Scientist: The target is a pentapeptide repeat-containing protein from Sporofaciens musculi.

Target sequence: MFRCNYYKTNLIRADFSDAVINESSLKSAKCMRGNFRKIHMYQVDANRTNFNNANLMNAELQKTNLKSTQFVEANLWGVTFHQCIFLSDNFTKANLDECVIKNSESP

Starting binder: MTEKEIRERLKELIKKAMEGDKKAEEELKKLLEKLKKSGKYNGELAIILQSLVEAMEDNAFEVKDGEIRIKKSSPEAREAFIFILKLLN

This is the structural model for those sequences.
Amino acid sequence: MFRCNYYKTNLIRADFSDAVINESSLKSAKCMRGNFRKIHMYQVDANRTNFNNANLMNAELQKTNLKSTQFVEANLWGVTFHQCIFLSDNFTKANLDECVIKNSESP
Amino acid sequence: MTEKEIRERLKELIKKAMEGDKKAEEELKKLLEKLKKSGKYNGELAIILQSLVEAMEDNAFEVKDGEIRIKKSSPEAREAFIFILKLLN
């Protein structure tokens, strides 16, 4: 999926498992309770996206804007964060086990 | 040290530790203990420093190959991981 625009889109309970999303926008999207297992995000604008209660298990997030993104009670087990932007994020009750932070200078 | 200086020094040491620099890993431990024992810091920074110390004592993180993996997400490990996540990105 390349250059998709989901700005303010209702994606509640949507299934994006194993999707590859490049140069796309999820800005202000409603992604509550969605399935994002093993999603690959590269250069995605996810500013103000709501992932509350979503499943992002084993997702890979690279060069992705996560400012003001909500992860309340999200399953973030095994998520890799690489070159992402964080500001005012909410990780309350999220499952962070096995999450990985990659060095921003890593290829 | 100011909060800005602490963040910059922690960022430097953590990045080196991720690359396998064992000396930086030891300096990080010593710096955290020194800052915690000084009693000069309060509020959010004091909580972060305590969480980092406890996470390291509990071996909550696996550090290798330019990566940090959280193995155990106790309340302290979570706070430490979120801080590191924001510090490095």
């Amino acid at each position: 999926m390349f250059r998709c625009n989901y700005y303010k889109t209702n994606l509640i309970r949507a299934d994006f498992s194993d999707a590859v999303i490049n140069e796309s926008s999820l800005k202000s999207a409603k992604c509550m309770r969605g399935n994002f297992r093993k999603i690959h995000m590269y250069q995605v604008d996810a500013n103000r996206t709501n992932f509350n209660n979503a499943n992002l298990m084993n997702a890979e997030l690279q060069k992705t804007n996560l400012k003001s993104t909500q992860f309340v009670e999200a399953n973030l087990w095994g998520v890799t964060f690489h070159q992402c932007i964080f500001l005012s994020d909410n990780f309350t009750k999220a499952n962070l086990d096995e999450c990985v932070i990659k060095n921003s200078e890593s290829p | 040290m100011t909060e800005k200086e602490i963040r910059e020094r922690l960022k430097e040491l953590i990045k080196k530790a991720m690359e396998g620099d064992k000396k930086a890993e030891e300096e990080l431990k010593k710096l955290l203990e020194k800052l915690k024992k000084s009693g000069k810091y309060n509020g959010e920074l004091a909580i972060i420093l305590q969480s980092l110390v406890e996470a390291m004592e509990d071996n909550a993180f696996e550090v290798k190959d330019g990566e940090i993996r959280i193995k155990k997400s106790s309340p302290e490990a979570r706070e430490a991981f979120i801080f590191i996540l924001k510090l490095l990105n």

Colleague: All structures and binding outcomes here are predictions, with no measurements behind them.

Scientist: In which direction does the first trial push binding, with methionine in place of the binder's Gly66 and Leu85, and tyrosine in place of Glu67?

Colleague: Sharply downward, by prediction, with no reliable pose. The starting binder's helical Leu85 sits against target Phe81, Phe86 and Ile101, loop residue Gly66 hydrogen-bonds to target Asn103, and strand residue Glu67 touches target Val100 and Lys102. Any of these swaps could be responsible.

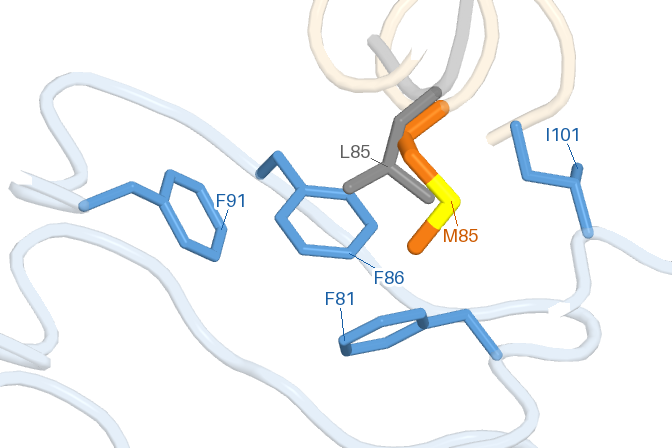
Methionine in place of Leu85, overlaid on the earlier pose near target Phe81, Phe86 and Ile101, with old side chains gray, new ones orange and target residues blue. In every panel, a dashed line is a polar contact in that particular model; a bond that most other predictions lack is treated as absent in the text.

Scientist: Is the binder less sticky with leucine in place of Lys15, aspartate for Glu67, isoleucine for Leu85 and methionine for Leu88?

Colleague: Yes, far less in the model. Ile85 misses target Phe81, and Asp67 misses target Val100. Asp67 and Met88 reach target Asn103, but the binder's Met18 and Gly66 let go of it. Branching near the backbone may leave isoleucine a poorer fit at 85.

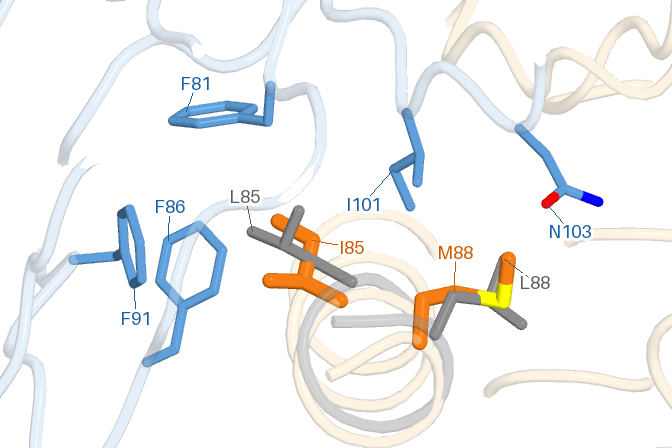
Isoleucine at 85 and methionine at 88, with target Phe81, Phe86, Ile101 and Asn103.

Scientist: Should arginine in place of Met18, lysine for Arg69, threonine for Ile70 and phenylalanine for Leu88 bind worse than the running best?

Colleague: Yes, much worse is predicted, and the pose is uncertain. On the binder's strand, Arg69 normally salt-bridges target Glu98 and Ile70 rests against target Cys99. Lysine keeps the charge with fewer hydrogen-bonding options, while threonine offers less nonpolar surface.

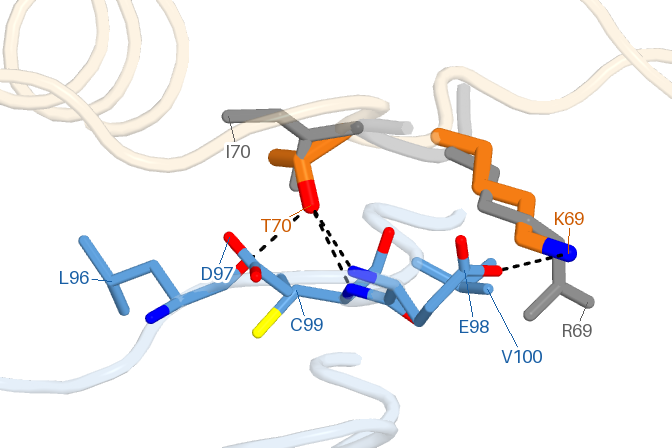
Threonine at 70 and lysine at 69, with target Leu96 through Val100.

Scientist: Does it hurt to put leucine in place of Ile70, valine for Arg78 and glutamine for Leu88?

Colleague: Yes, predicted binding suffers. Leu70 keeps the strand pairing and shifts its packing from target Cys99 to Leu96, while Gln88 still meets target Ile101. Valine cannot make helical Arg78's hydrogen bonds to the target backbone at Phe91 and Ala94, a plausible cost.

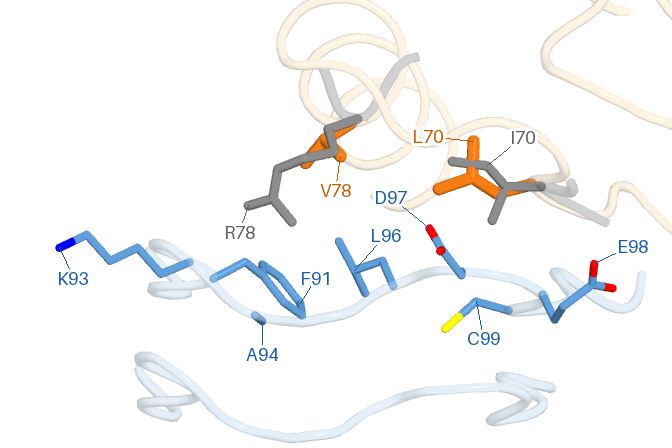
Leucine at 70 and valine at 78, with target Phe91, Ala94, Leu96 and Cys99.

Scientist: Does proline in place of Arg69, with isoleucine for Ser73 and arginine for Leu85, improve binding?

Colleague: No, modelled binding is far worse, without a dependable pose. Proline suits strands poorly, isoleucine lacks Ser73's hydroxyl for bonding to target Asp97, and Arg85 would bring charge into a hydrophobic patch.

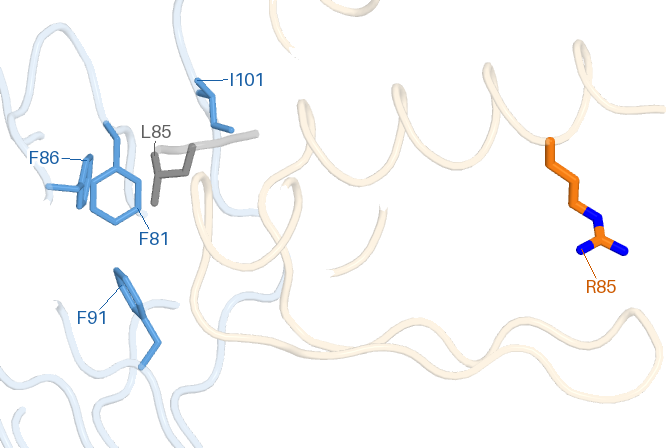
Arginine in place of Leu85, overlaid on the earlier pose near target Phe81, Phe86, Phe91 and Ile101.

Scientist: True or false: serine in place of Glu67, valine for Ile68 and leucine for Ile82 would cost binding.

Colleague: True, a loss is predicted. Val68 preserves the backbone bond to target Ile101, but Ser67 loses target Val100, and Leu82 holds target Phe91 without Leu96. Thinner packing may outweigh the contacts gained elsewhere.

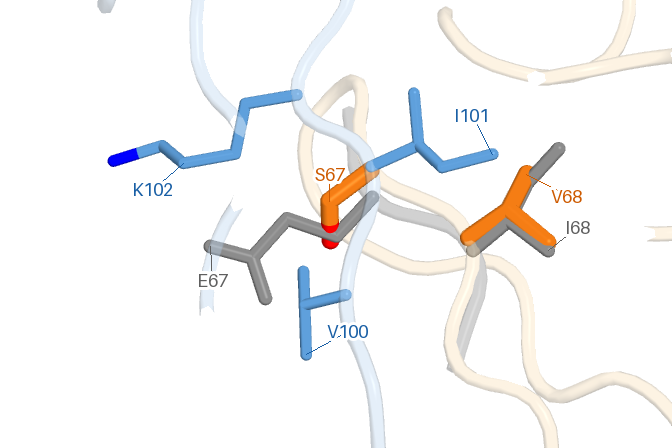
Serine at 67 and valine at 68, with target Val100, Ile101 and Lys102.

Scientist: Which way does binding go with proline in place of Glu19, arginine for Lys71, glycine for Ser73 and tyrosine for Ile84?

Colleague: Steeply down, as computed. Arg71 keeps the salt bridge to target Glu98 but not the packing, and Gly73 holds target Asp97 by backbone alone. Tyr84 still meets target Ile101. Proline may distort the first helix, since neighboring Met18 leaves target Asn103.

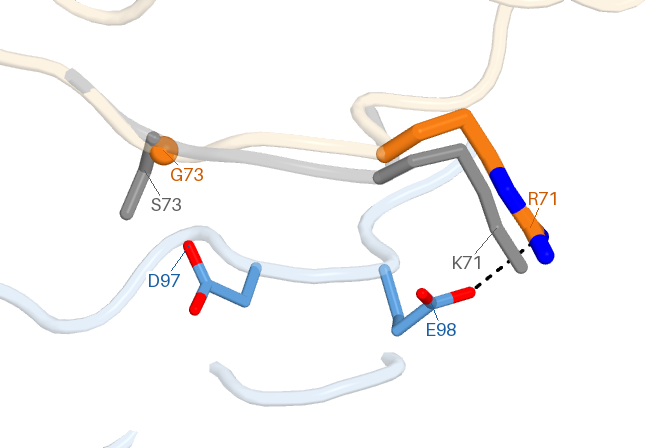
Arginine at 71 and glycine at 73, with target Asp97 and Glu98.

Scientist: Is it less sticky with proline in place of Lys15, isoleucine for Met18, alanine for Gly66 and tyrosine for Arg78?

Colleague: Yes, predicted binding falls heavily. Positions 18 and 66 both release target Asn103. Tyr78 lies against target Phe91 and Leu96, but lacks arginine's hydrogen bonds to that loop.

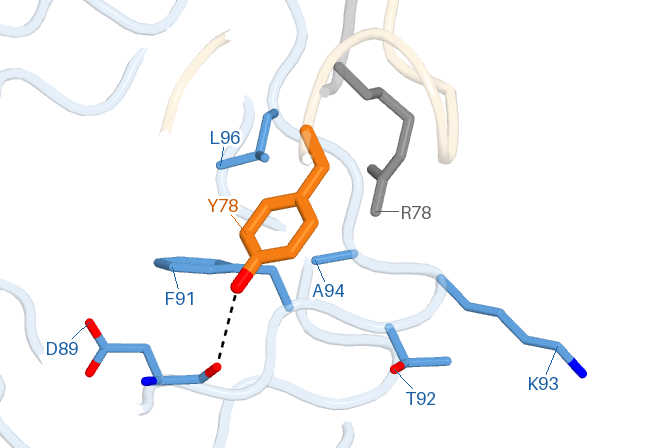
Tyrosine in place of Arg78, with target Phe91, Ala94 and Leu96.

Scientist: Should asparagine in place of Glu19, with leucine for both Ile68 and Ile84, bind worse?

Colleague: No, it is predicted to bind better and becomes the running best. Leu68 adds packing against target Ile101 to its backbone bond, while Leu84 eases away from that residue. Asn19 only grazes target Asn103, and the binder's Lys15 gains a hydrogen bond to target Ser104. Leucine's shape may suit 68, though no swap is isolated.

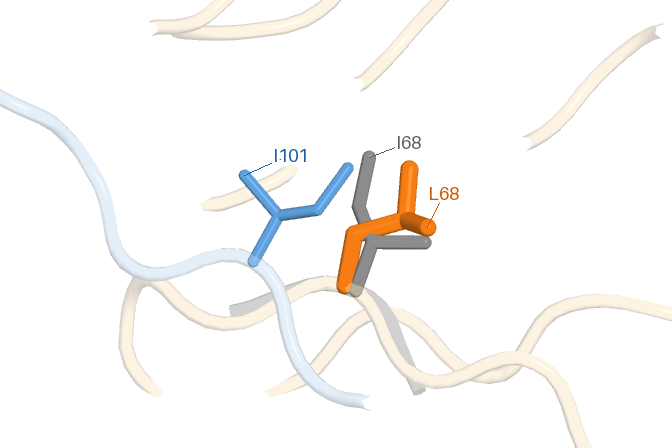
Leucine in place of Ile68, with target Ile101.

Scientist: Does serine in place of Asn19, with isoleucine for Leu68 and arginine for Lys72, hurt?

Colleague: Yes, computed binding drops. Ile68 gives up the packing against target Ile101, while positions 19 and 72 remain marginal contacts. That supports leucine at 68 without proving it.

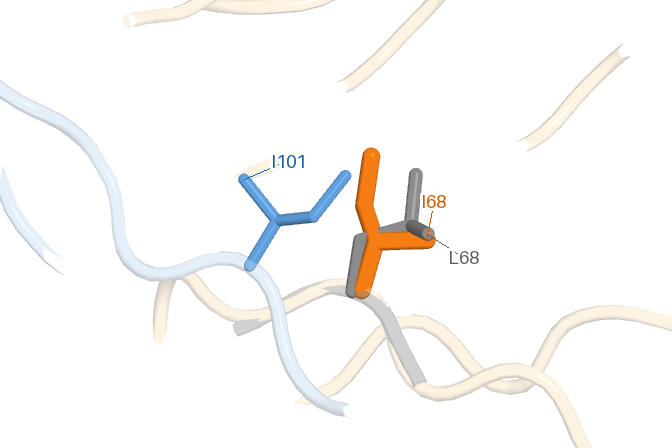
Isoleucine in place of Leu68, with target Ile101.

Scientist: Is binding better with glycine in place of Lys15, threonine for Leu68, valine for Ile70 and leucine for Lys71?

Colleague: No, the prediction is far worse. The strand still pairs, but its smaller side chains stop packing against target Ile101 and Cys99. Leu71 cannot salt-bridge target Glu98, and Gly15 loses target Ser104. Backbone pairing alone seems insufficient.

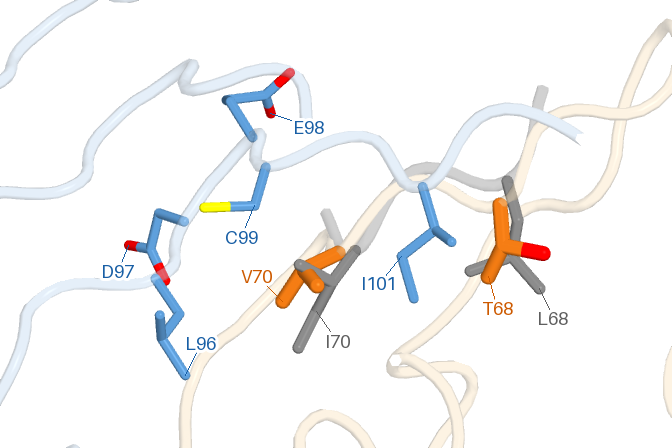
Valine at 70 and threonine at 68, with target Glu98, Cys99 and Ile101.

Scientist: True or false: asparagine in place of Ser73, methionine for Arg78 and glycine for Ile82 would cost binding.

Colleague: True, with a large predicted loss. Asn73 picks up target Ala94 and Leu96, but Met78 cannot replace arginine's hydrogen bonds. Gly82 abandons target Phe91 and Leu96, and may also loosen its helix.

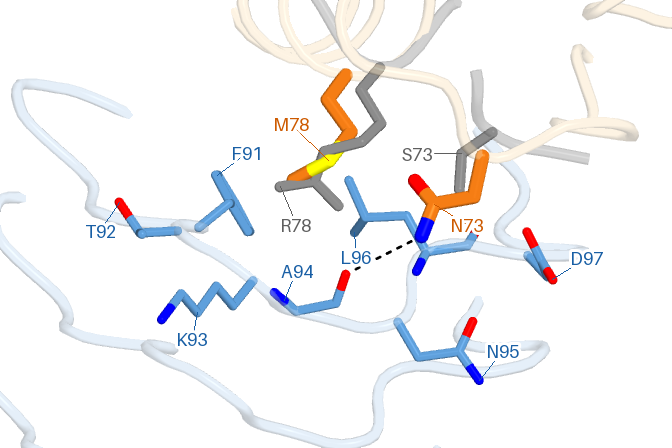
Methionine at 78 and asparagine at 73, with target Phe91, Ala94, Leu96 and Asp97.

Scientist: Where do proline in place of Glu67, isoleucine for Arg78 and lysine for Leu85 push binding?

Colleague: Far downward in the model, with no trustworthy pose. Leu85 by now also touches target Phe91, and that oily patch probably resists lysine's charge. Proline could disturb the strand, and isoleucine lacks Arg78's hydrogen-bond donors.

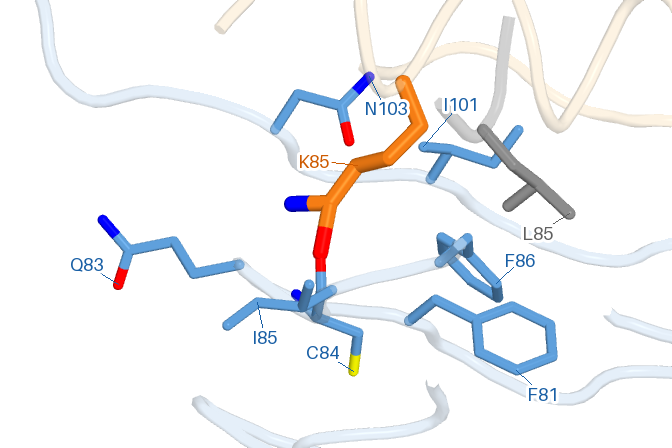
Lysine in place of Leu85, with target Phe81, Phe86 and Ile101.

Scientist: Is it less sticky with glutamine in place of Arg69, phenylalanine for Lys71 and alanine for Leu85?

Colleague: Yes, much less by prediction, and the pose is unresolved. These swaps remove the positive charges beside target Glu98, and alanine is probably too small for the target's phenylalanine patch.

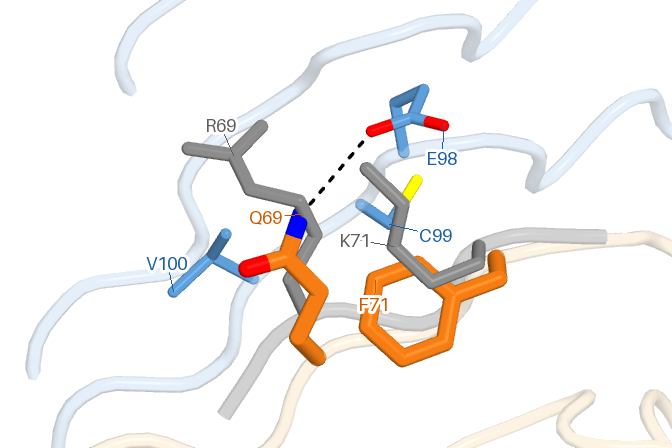
Glutamine at 69 and phenylalanine at 71, with target Glu98, Cys99 and Val100.

Scientist: Should valine in place of Lys15, proline for Tyr41, and phenylalanine for both Met56 and Ile70 bind worse?

Colleague: No, predicted binding improves, making this the running best. Phe70 keeps the strand pairing and packs against target Leu96 rather than Cys99. The binder's Phe81 also reaches that leucine as Arg78 leaves it. Val15 loses target Ser104, Ser73 loses target Asp97, and Pro41 and Phe56 make no lasting target contact. The ring may fill space well, but Leu70 also reached target Leu96 in a weaker design, so contacts don't settle the cause.

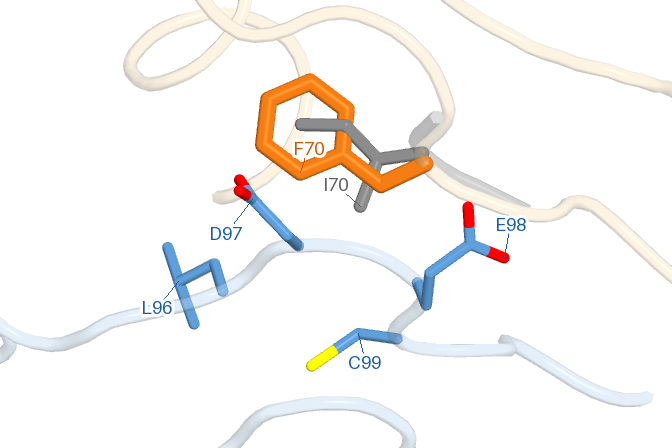
Phenylalanine in place of Ile70, with target Leu96 through Cys99.

Scientist: Does isoleucine in place of Glu25, with glutamate for Lys86 and glutamine for Leu88, hurt?

Colleague: No, it is predicted to be essentially neutral and isn't carried forward. Ile25 stays off the interface, Glu86 settles against target Phe86, and Gln88 keeps target Ile101 but loses a backbone bond to Ser104. The binder's Asn89 shifts its hydrogen bonding from target Gln83 and Cys84 to Phe86. Gains and losses may cancel.

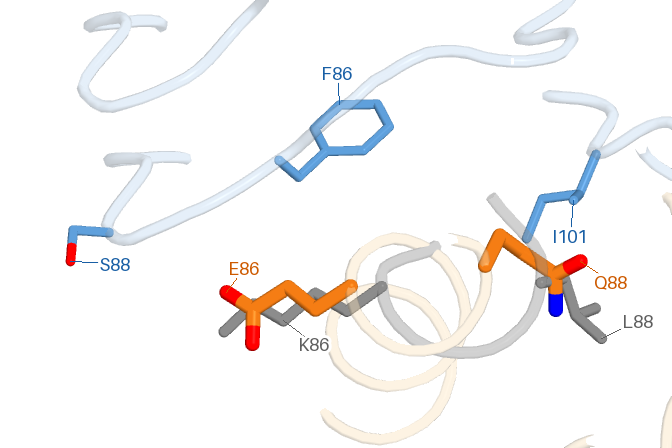
Glutamine at 88 and glutamate at 86, with target Phe86, Ser88 and Ile101.

Scientist: Do glutamine in place of Glu67, serine for Leu68 and methionine for Leu88 improve binding?

Colleague: No, computed binding is far worse, and no convincing pose emerges. All these positions normally meet target Val100 through Lys102. Small, polar serine may support the pairing strand poorly, though the blame can't be separated.

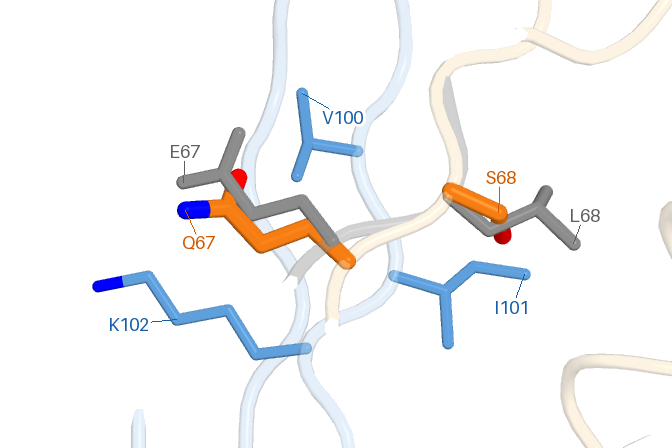
Glutamine at 67 and serine at 68, with target Val100, Ile101 and Lys102.

Scientist: Which design comes out best overall?

Colleague: The one carrying Val15, Asn19, Pro41, Phe56, Leu68, Phe70 and Leu84, predicted to bind better than the start, with a confidently modelled interface.

Final binder: MTEKEIRERLKELIVKAMNGDKKAEEELKKLLEKLKKSGKPNGELAIILQSLVEAFEDNAFEVKDGELRFKKSSPEAREAFIFLLKLLN

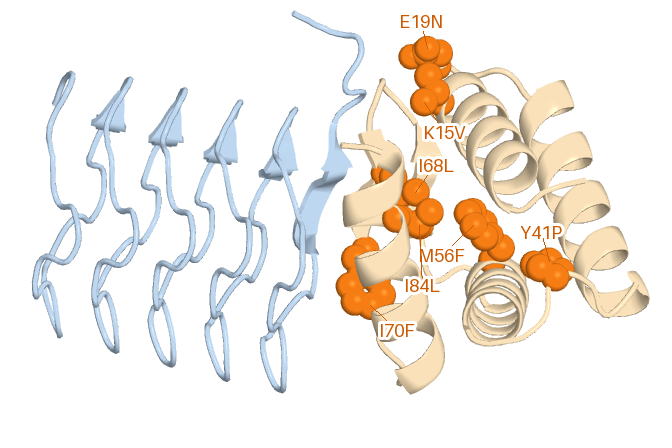
The final complex, with the target pale blue, the binder pale orange and side chains that differ from the start as orange spheres.

Scientist: What does this target want from a binder?

Colleague: The predictions favor a strand paired with target Glu98 through Ile101, carrying sizeable hydrophobic side chains at binder positions 68 and 70, here leucine and phenylalanine. Positive Arg69 and Lys71 complement target Glu98, Glu67 covers target Val100 and Lys102, and Met18 and Gly66 hold target Asn103.

On the binder's helix, they favor hydrophobic Phe81, Ile82 and Leu85 against the target's phenylalanines, Leu96 and Ile101, with Arg78 and terminal Asn89 hydrogen-bonding to target loops. Position 88 appears more tolerant.

They disfavor replacing Leu85 or Arg78, shrinking 68, 70 or 82, removing the charges at 69 and 71, and putting proline in the pairing strand. Since swaps always come in groups, each of these preferences is an inference.